# Reading a nanobody's interface with a bacterial calcium-binding protein

A glutamate projects from a helix of the target, a calcium-binding protein from Gammaproteobacteria, and offers its carboxylate to a 115-residue nanobody. The rest of the site is mostly small or polar helical residues, with a tyrosine and an aspartate on a loop.

Target sequence: NDTLRGGVYGDTYRFNLGDGHDVITDITNSNSTSYRDILQFGGTADFDEEDLWFSREGDDLQITIAGTNDQITVNDWYTSSNNQIEEISIGSSVLFNTKVEQLVSAMASYDVPNGEGNVIPQDVKEELQPVIANTWQAA

Starting nanobody: QVQLQESGGGLVQAGGSLRLSCAVSGITFSRLNLYWYRQAPGKQRELVAIILTGSFAAYADSAKGRFTISRDNTKNTVYLQMDNLKPEDTAVYYCNARLGKRAYWGQGTQVTVSS

A model of the two together, with the target as the first chain:
Amino acid sequence: NDTLRGGVYGDTYRFNLGDGHDVITDITNSNSTSYRDILQFGGTADFDEEDLWFSREGDDLQITIAGTNDQITVNDWYTSSNNQIEEISIGSSVLFNTKVEQLVSAMASYDVPNGEGNVIPQDVKEELQPVIANTWQAA
Amino acid sequence: QVQLQESGGGLVQAGGSLRLSCAVSGITFSRLNLYWYRQAPGKQRELVAIILTGSFAAYADSAKGRFTISRDNTKNTVYLQMDNLKPEDTAVYYCNARLGKRAYWGQGTQVTVSS
């Protein structure tokens, strides 16, 4: 359970199974592509982009690894685009900040699958798959 | 009270087109995520297409390239344009509207595609 603070330059934040609840704060974004912030999830054969759950909590973005207690919060995501992580990745898949809201909106119809054993039901996965397929891209 | 009314179904020859409409009342339409589902006889209901509040649209594999979902917030109506219809598209088509965890369903409209 760590607090990660951003600098003036682009940063790479890494988050893996077992990391608990981390918070990214004080992100300083430039409009220049030379200073991109990146959040990397350590993908394994056991989880991929279908296992990442996106939800809004107040002004913050939460990303939960479904069925675990592992969650990362990006403070103030919704107060300014300057507070957003430009690129989120897992394995060979990439999600840009401009596509995150589609996932948050679609996932808002369901309970956040946080906690050990609270996996995403198969029917929910199937209903979300078209949105996932049209938001995540190959790296 | 929230009401969803589908229309536009009917009998069509294979290769033909239909446009389904779903008029929504009793709720702020612009805040809704809107879905089309279908259910063929003896099969589970399946998702066809999604359109979110920001007009982002996504499609099940069976619908890609042939069906187009759209919304008109001034008419409180979501549409499904279905082109190049095939007999396997025969089903009752349902409109579904969601506002957070609240979900509302229409009663469905029959689409029958003859070979």

All structures here are computed rather than measured, so every effect on binding is a prediction too. Numbering runs sequentially along each chain and follows no antibody scheme.

At the start, that glutamate, Glu127, forms a salt bridge with the binder's Arg98 and a hydrogen bond with its framework Tyr37. The binder's CDR1 meets target Ser105, CDR2 lies against the helices, and CDR3 reaches target Ser109, Tyr110 and Asp111. Each round mutates the parent, meaning the best design so far.

## Round 1: Asn33Asp

Once Asn33Asp is made, the binder is predicted to grip the target far more loosely than the parent does. Asn33, in CDR1, hydrogen-bonds to the side chain and backbone of target Ser105, whereas the mutant cannot be placed reliably. Aspartate has nearly the same shape, so the likely trouble is its charge or the loss of the amide's hydrogen-bond donor. The parent stays.

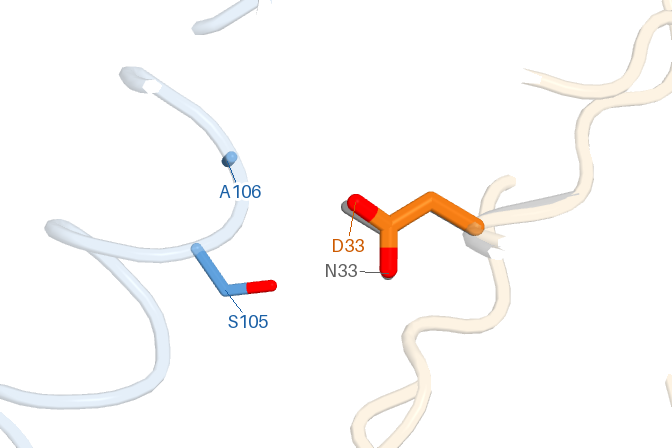
Asn33Asp on the parent's pose, with the old side chain in gray, the new one in orange, and target Ser105 and Ala106 in blue. In every panel, a dashed line is a polar contact in that particular model; the description keeps to bonds found in a majority of the models.

## Round 2: Thr53Ser and Lys101Leu

Modeling suggests that, with Thr53Ser and Lys101Leu, the binder loses much of its affinity. In the parent, Thr53 of CDR2 only grazes target Ser105, while Lys101 of CDR3 rests against target Ser109 and forms a salt bridge with Asp111. Serine drops a methyl group and leucine removes the charge. No dependable complex emerges to show which matters, and both are dropped.

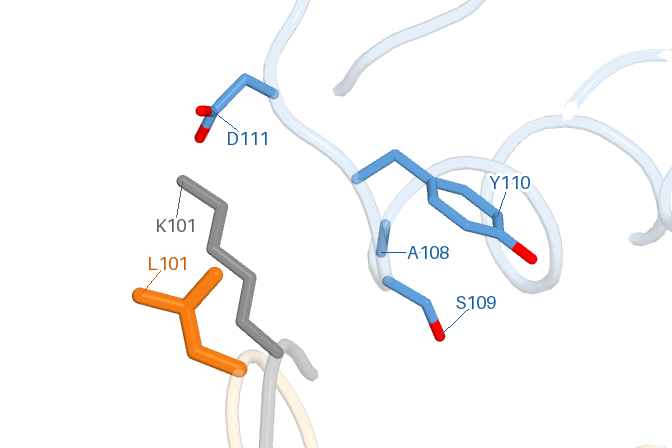
Lys101Leu on the parent's pose, beside target Ser109, Tyr110 and Asp111.

## Round 3: Phe56Arg and Lys101His

If Phe56Arg and Lys101His are made, the nanobody is expected to bind far worse. Phe56, in CDR2, spreads its ring across target Gln102, Val131, Asn134 and Thr135. Arginine puts a flexible, charged chain there, while histidine at 101 is shorter than lysine and mostly neutral. Either could explain why the mutant finds no settled position, and neither is kept.

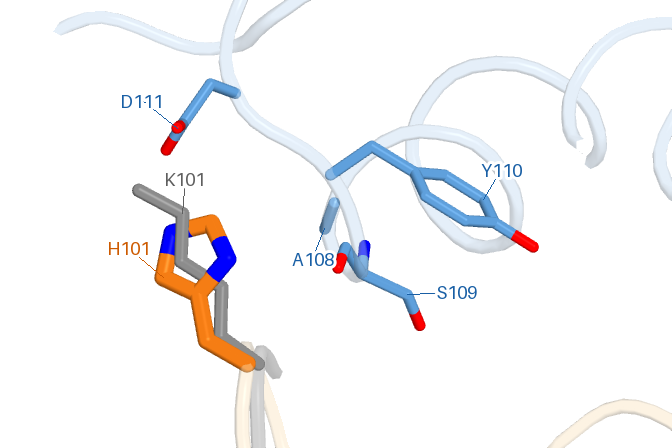
Lys101His on the parent's pose, near target Ala108 through Asp111.

## Round 4: Phe56Leu

For Phe56Leu, predicted binding is far lower. Here the binder's ring is replaced on its own, and that is enough to leave the docking uncertain. Leucine is still hydrophobic, so I infer that the surface from target Gln102 across to Thr135 needs the breadth and flatness of a phenyl group. Phe56 remains.

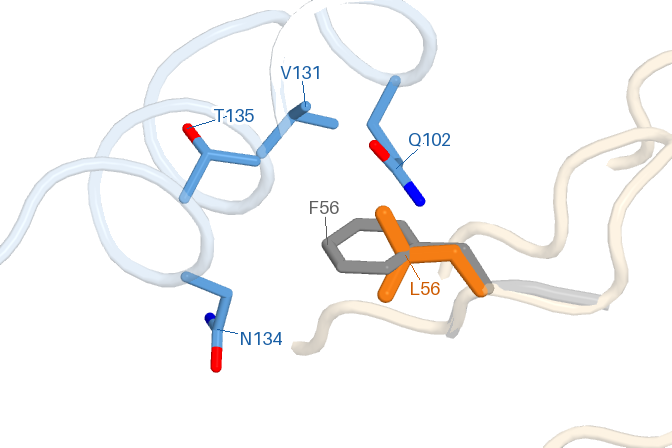
Phe56Leu on the parent's pose, among target Gln102, Val131, Asn134 and Thr135.

## Round 5: Gly100Asn

The computed verdict on Gly100Asn is reduced binding. The backbone of Gly100, in CDR3, hydrogen-bonds to target Ser109, but asparagine makes no lasting contact. Binder Arg98 also loses its hydrogen bond to target Tyr110. New contacts, from binder Asn33 and Arg98 to target Ser109 and from binder Leu52 to target Ala106, do not compensate. A side chain may disturb a turn that glycine makes easily, and the parent stands.

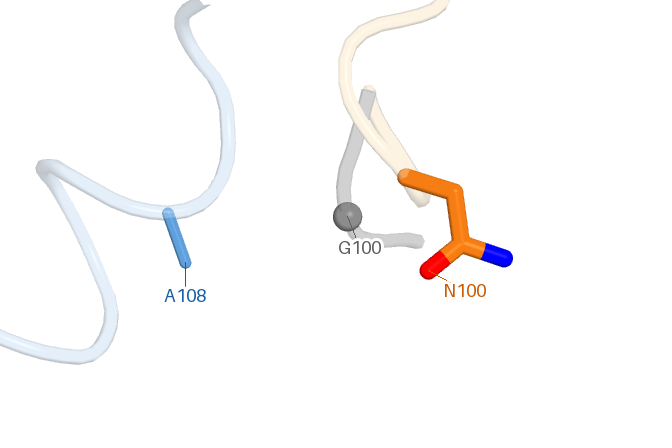
Gly100Asn beside target Ala108.

## Round 6: Leu52Ile and Arg98His

With Leu52Ile and Arg98His, the modeled nanobody appears to bind far less tightly. In the parent, Leu52 of CDR2 leans on target Gln102, and Arg98 links target Tyr110 and Glu127. Histidine probably lacks the reach and charge for that job, though isoleucine's earlier branch could also spoil the packing. The mutant has no trustworthy placement and is set aside.

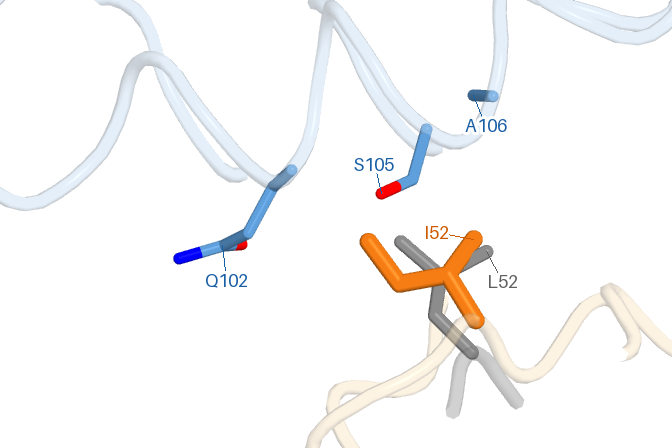
Leu52Ile with target Gln102, Ser105 and Ala106.

## Round 7: Asn33Thr and Tyr59Trp

Once Asn33Thr and Tyr59Trp are made, the predicted grip is much looser than the parent's. Threonine may be too short to reproduce Asn33's hydrogen bonds to target Ser105. Tryptophan adds bulk in CDR2, where Tyr59 only brushes target Pro130. The complex is too uncertain to read, and neither mutation goes forward.

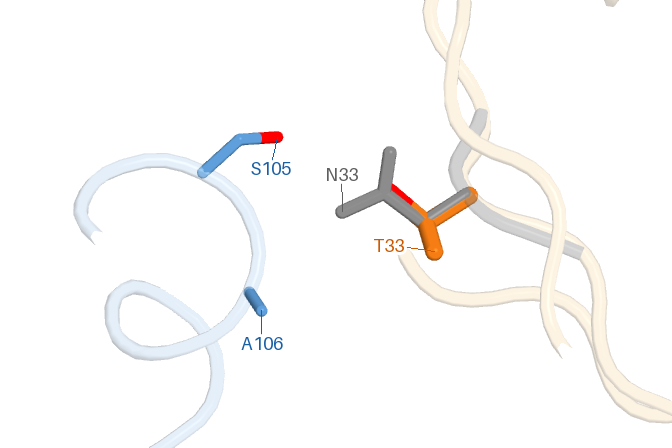
Asn33Thr on the parent's pose, next to target Ser105 and Ala106.

## Round 8: Tyr35Ile and Gly100Glu

Modeling suggests that Tyr35Ile and Gly100Glu together cost the binder affinity. Tyr35, in CDR1, lightly touches target Ser109, and isoleucine loses even that. Glu100 preserves the backbone hydrogen bond to Ser109. Elsewhere, the binder's framework Leu47 leaves target Pro130 as its Ala58 picks up target Val131. The missing ring or the extra acid facing an acidic target could be responsible, and the parent is retained.

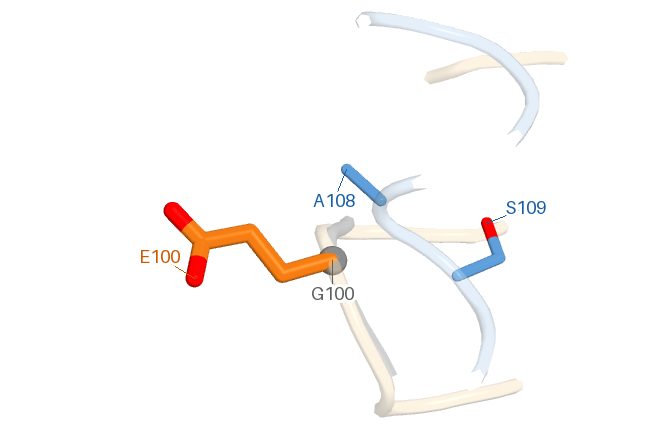
Gly100Glu with target Ala108 and Ser109.

## Round 9: Thr53Asp

If Thr53Asp is made, the nanobody is predicted to bind better. The contacts do not explain why, since threonine and aspartate both just skim target Ser105. A carboxylate could accept a hydrogen bond from that serine's hydroxyl, but no steady bond appears in this comparison. The Asp53 design becomes the parent.

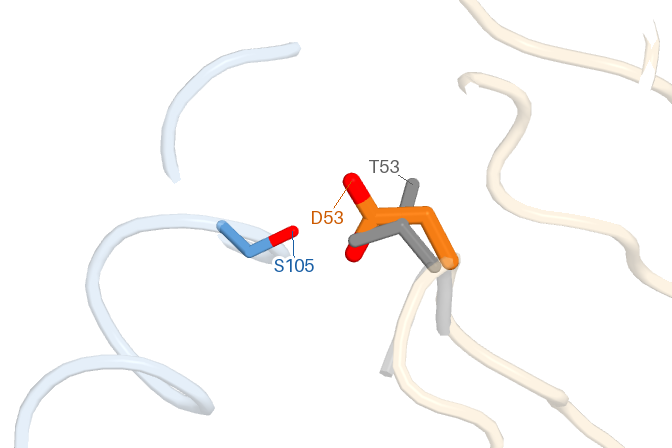
Thr53Asp beside target Ser105.

## Round 10: Ile50Met and Gly100Phe

For Ile50Met with Gly100Phe, computed binding is lower than the new parent's. Ile50, in CDR2, sits at the fringe of target Glu127 and Val131, whereas methionine settles against Pro130. Phe100 retains the backbone hydrogen bond to target Ser109. Nothing in these contacts accounts for the loss, although replacing glycine may strain CDR3. Both mutations are discarded.

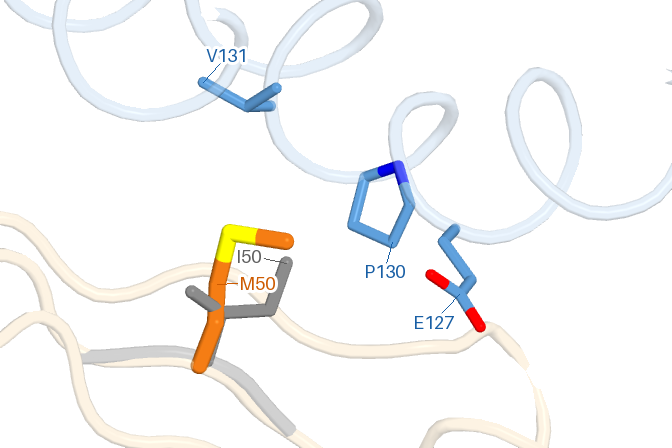
Ile50Met among target Glu127, Pro130 and Val131.

## Round 11: Tyr35Asn

The predicted verdict on Tyr35Asn is sharply reduced binding. The binder's Tyr35 makes only glancing contact with target Ala106 and Ser109, yet a small polar replacement leaves no convincing complex. I suspect the ring fills space or supports neighboring binder side chains. The parent is unchanged.

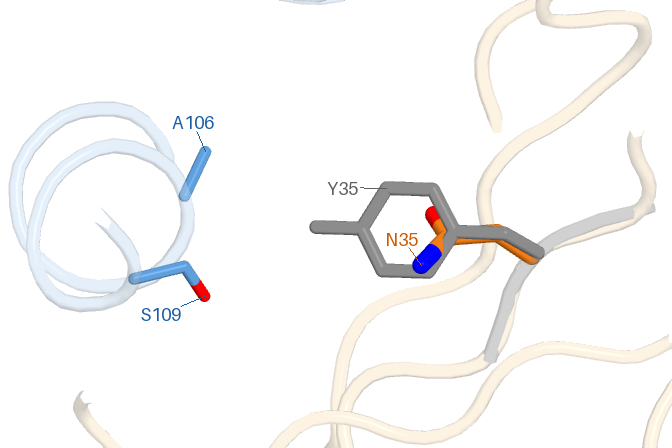
Tyr35Asn near target Ala106 and Ser109.

## Round 12: Arg31Leu and Lys101Ile

With Arg31Leu and Lys101Ile, the binder appears in the models to hold the target far less tightly. Arg31, in CDR1, has no persistent target contact, while Lys101 pairs with target Asp111. Removing both positive charges might weaken attraction to this acidic protein, but the mutant docks unreliably and the two effects cannot be separated. The pair is dropped.

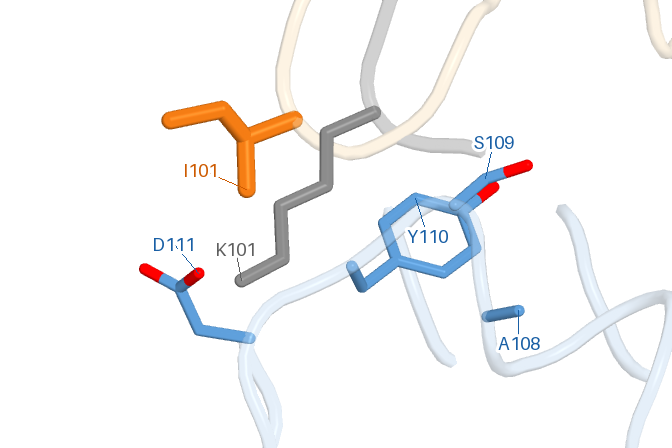
Lys101Ile with target Ala108 through Asp111.

## Round 13: Phe56Val and Arg98Tyr

Once Phe56Val and Arg98Tyr are made, the binder is expected to grip far more loosely than the parent. Valine offers the target's helices even less surface than leucine does, and tyrosine cannot replace arginine's salt bridge to target Glu127. Both losses plausibly contribute to the lack of a well-defined complex. The parent carries on.

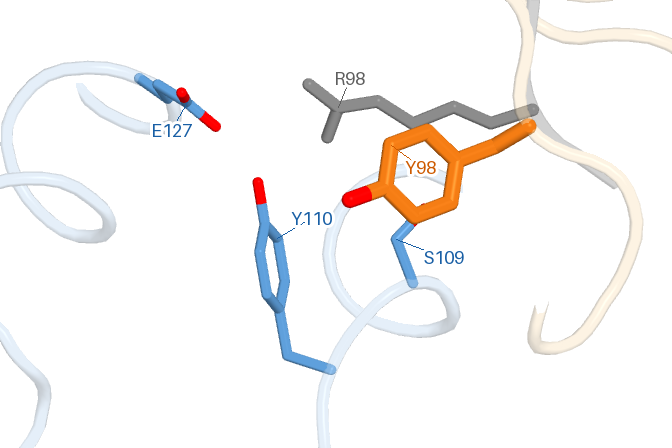
Arg98Tyr on the parent's pose, with target Ser109, Tyr110 and Glu127.

## Round 14: Tyr35Phe and Lys101Ile

Modeling suggests that, with Tyr35Phe and Lys101Ile, the binder gains affinity. Phe35 sits against target Ser109, which tyrosine only grazes. Ile101 gives up the salt bridge and the Ser109 contact to lie along target Tyr110 and Asp111. Binder Asn33 gains a hydrogen bond to Ser109, and binder Arg98 now presses on that serine and bonds to its backbone instead of to Tyr110. The binder's Gly100 loses its bond to Ser109, and its Leu47 leaves target Pro130.

Lys101Ile also appears in round 12, so its partner mutation evidently matters. Closer engagement of Ser109 may explain the gain, but neither mutation is tested alone. Both enter the parent.

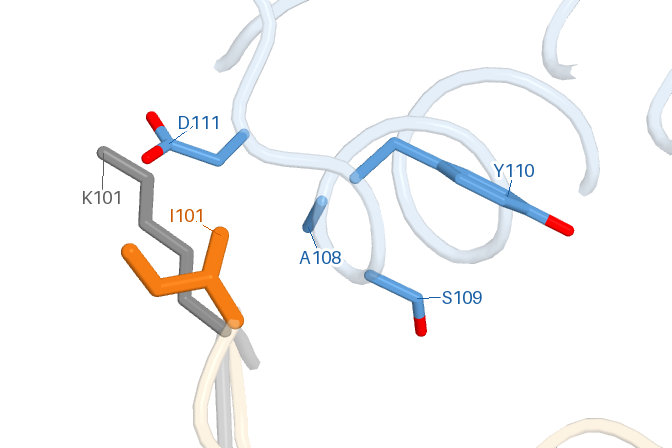
Lys101Ile alongside target Ser109, Tyr110 and Asp111.

## Round 15: Leu52Thr and Phe56Arg

If Leu52Thr and Phe56Arg are made, predicted binding is far worse. The parent's Leu52 now covers target Gln102 and Ala106, adjoining the patch under its Phe56. Making both positions polar probably dismantles this hydrophobic contact, and no clear binding mode survives. Neither mutation is kept.

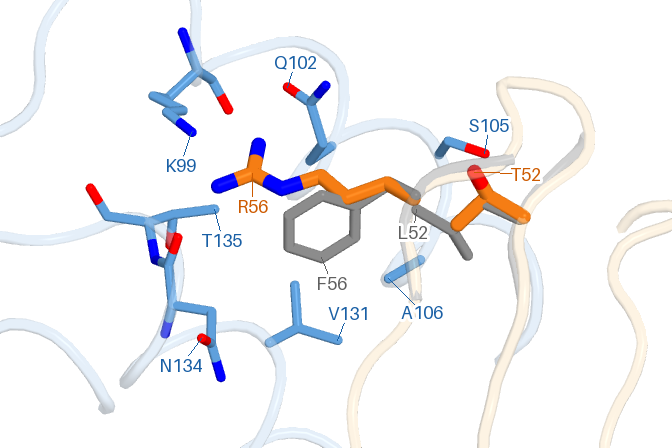
Leu52Thr and Phe56Arg on the parent's pose, with target residues including Gln102, Ala106, Val131 and Thr135.

## Round 16: Leu52Thr and Ala58Met

For Leu52Thr with Ala58Met, modeled binding is much lower. Ala58, in CDR2, fits against target Pro130 and Val131, where methionine may be too large. Threonine again shortens the binder's reach toward target Gln102 and Ala106. With no credible placement for the mutant, both explanations remain open, and the parent stays.

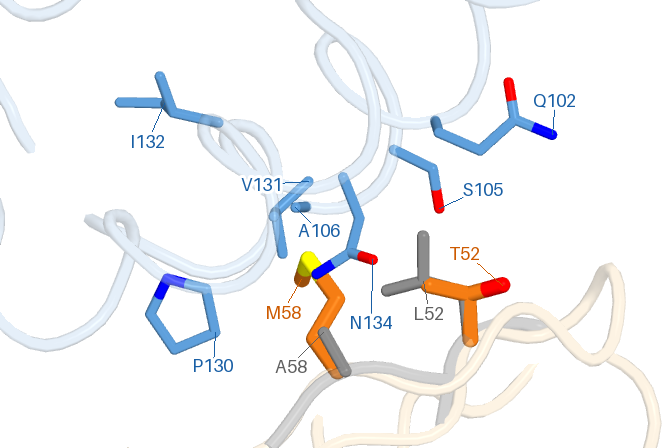
Leu52Thr and Ala58Met on the parent's pose, with target residues including Gln102, Ala106, Pro130 and Val131.

## Round 17: Phe56Tyr and Gly100Arg

The computed verdict on Phe56Tyr with Gly100Arg is greatly reduced binding. Tyrosine keeps the ring but adds a hydroxyl, which may be awkward to bury near target Val131. Arginine adds bulk where the parent's glycine just skirts target Ala108 and Ser109. The complex is poorly determined, so I cannot blame either alone. Both are left behind.

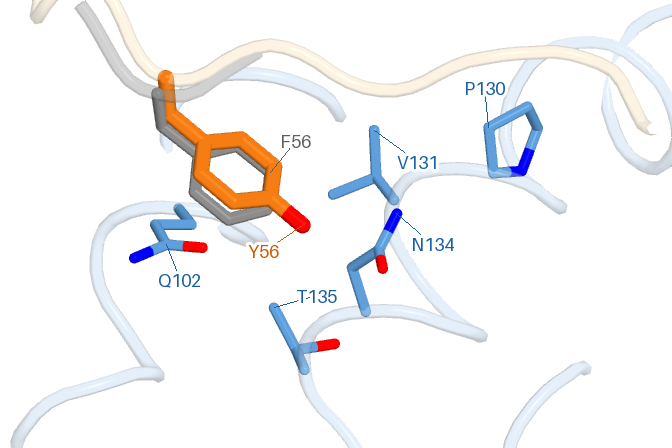
Phe56Tyr among target Gln102, Pro130, Val131, Asn134 and Thr135.

## The resulting design: Tyr35Phe, Thr53Asp and Lys101Ile

The best design is the one from round 14, predicted to bind far better than the starting nanobody.

Final sequence: QVQLQESGGGLVQAGGSLRLSCAVSGITFSRLNLFWYRQAPGKQRELVAIILDGSFAAYADSAKGRFTISRDNTKNTVYLQMDNLKPEDTAVYYCNARLGIRAYWGQGTQVTVSS

Its interface is modeled with confidence. Here binder Asp53 does hydrogen-bond to target Ser105, which offers a possible reason for the gain in round 9.

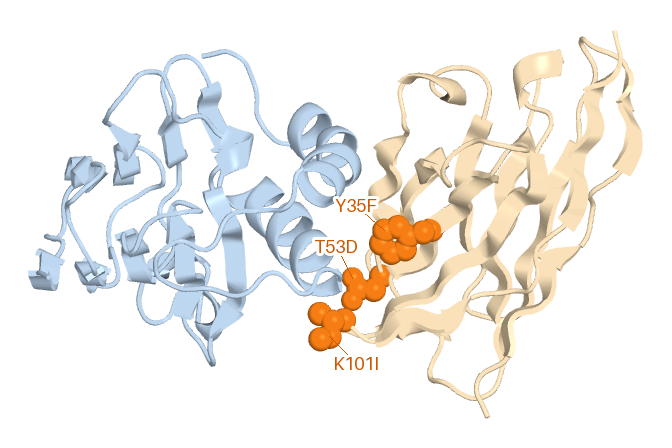
The whole final complex, with the target in pale blue, the binder in pale orange, and the side chains of Phe35, Asp53 and Ile101 as orange spheres.

## What this target wants from a binder

The predictions favor well-matched polar partners for the target's glutamate and serines. On the binder, Arg98 and Tyr37 hold Glu127, the neutral amide of Asn33 bonds to Ser105 and Ser109, and Asp53 offers Ser105 an acceptor.

Around these, the models favor close nonpolar packing by the binder: a phenyl ring at 56, leucine at 52, a small residue at 58 and an aromatic ring at 35. Phe35 does well together with Ile101, and in that combination the salt bridge to target Asp111 is dispensable.

The clearest things to avoid, each predicted to weaken binding on its own, are aspartate at binder position 33, leucine at 56, and asparagine at 35 or 100. Every design that replaces Phe56 or Gly100 fares worse in the models. The same holds for Leu52, Ala58 and Arg98, though that evidence comes only from paired mutations.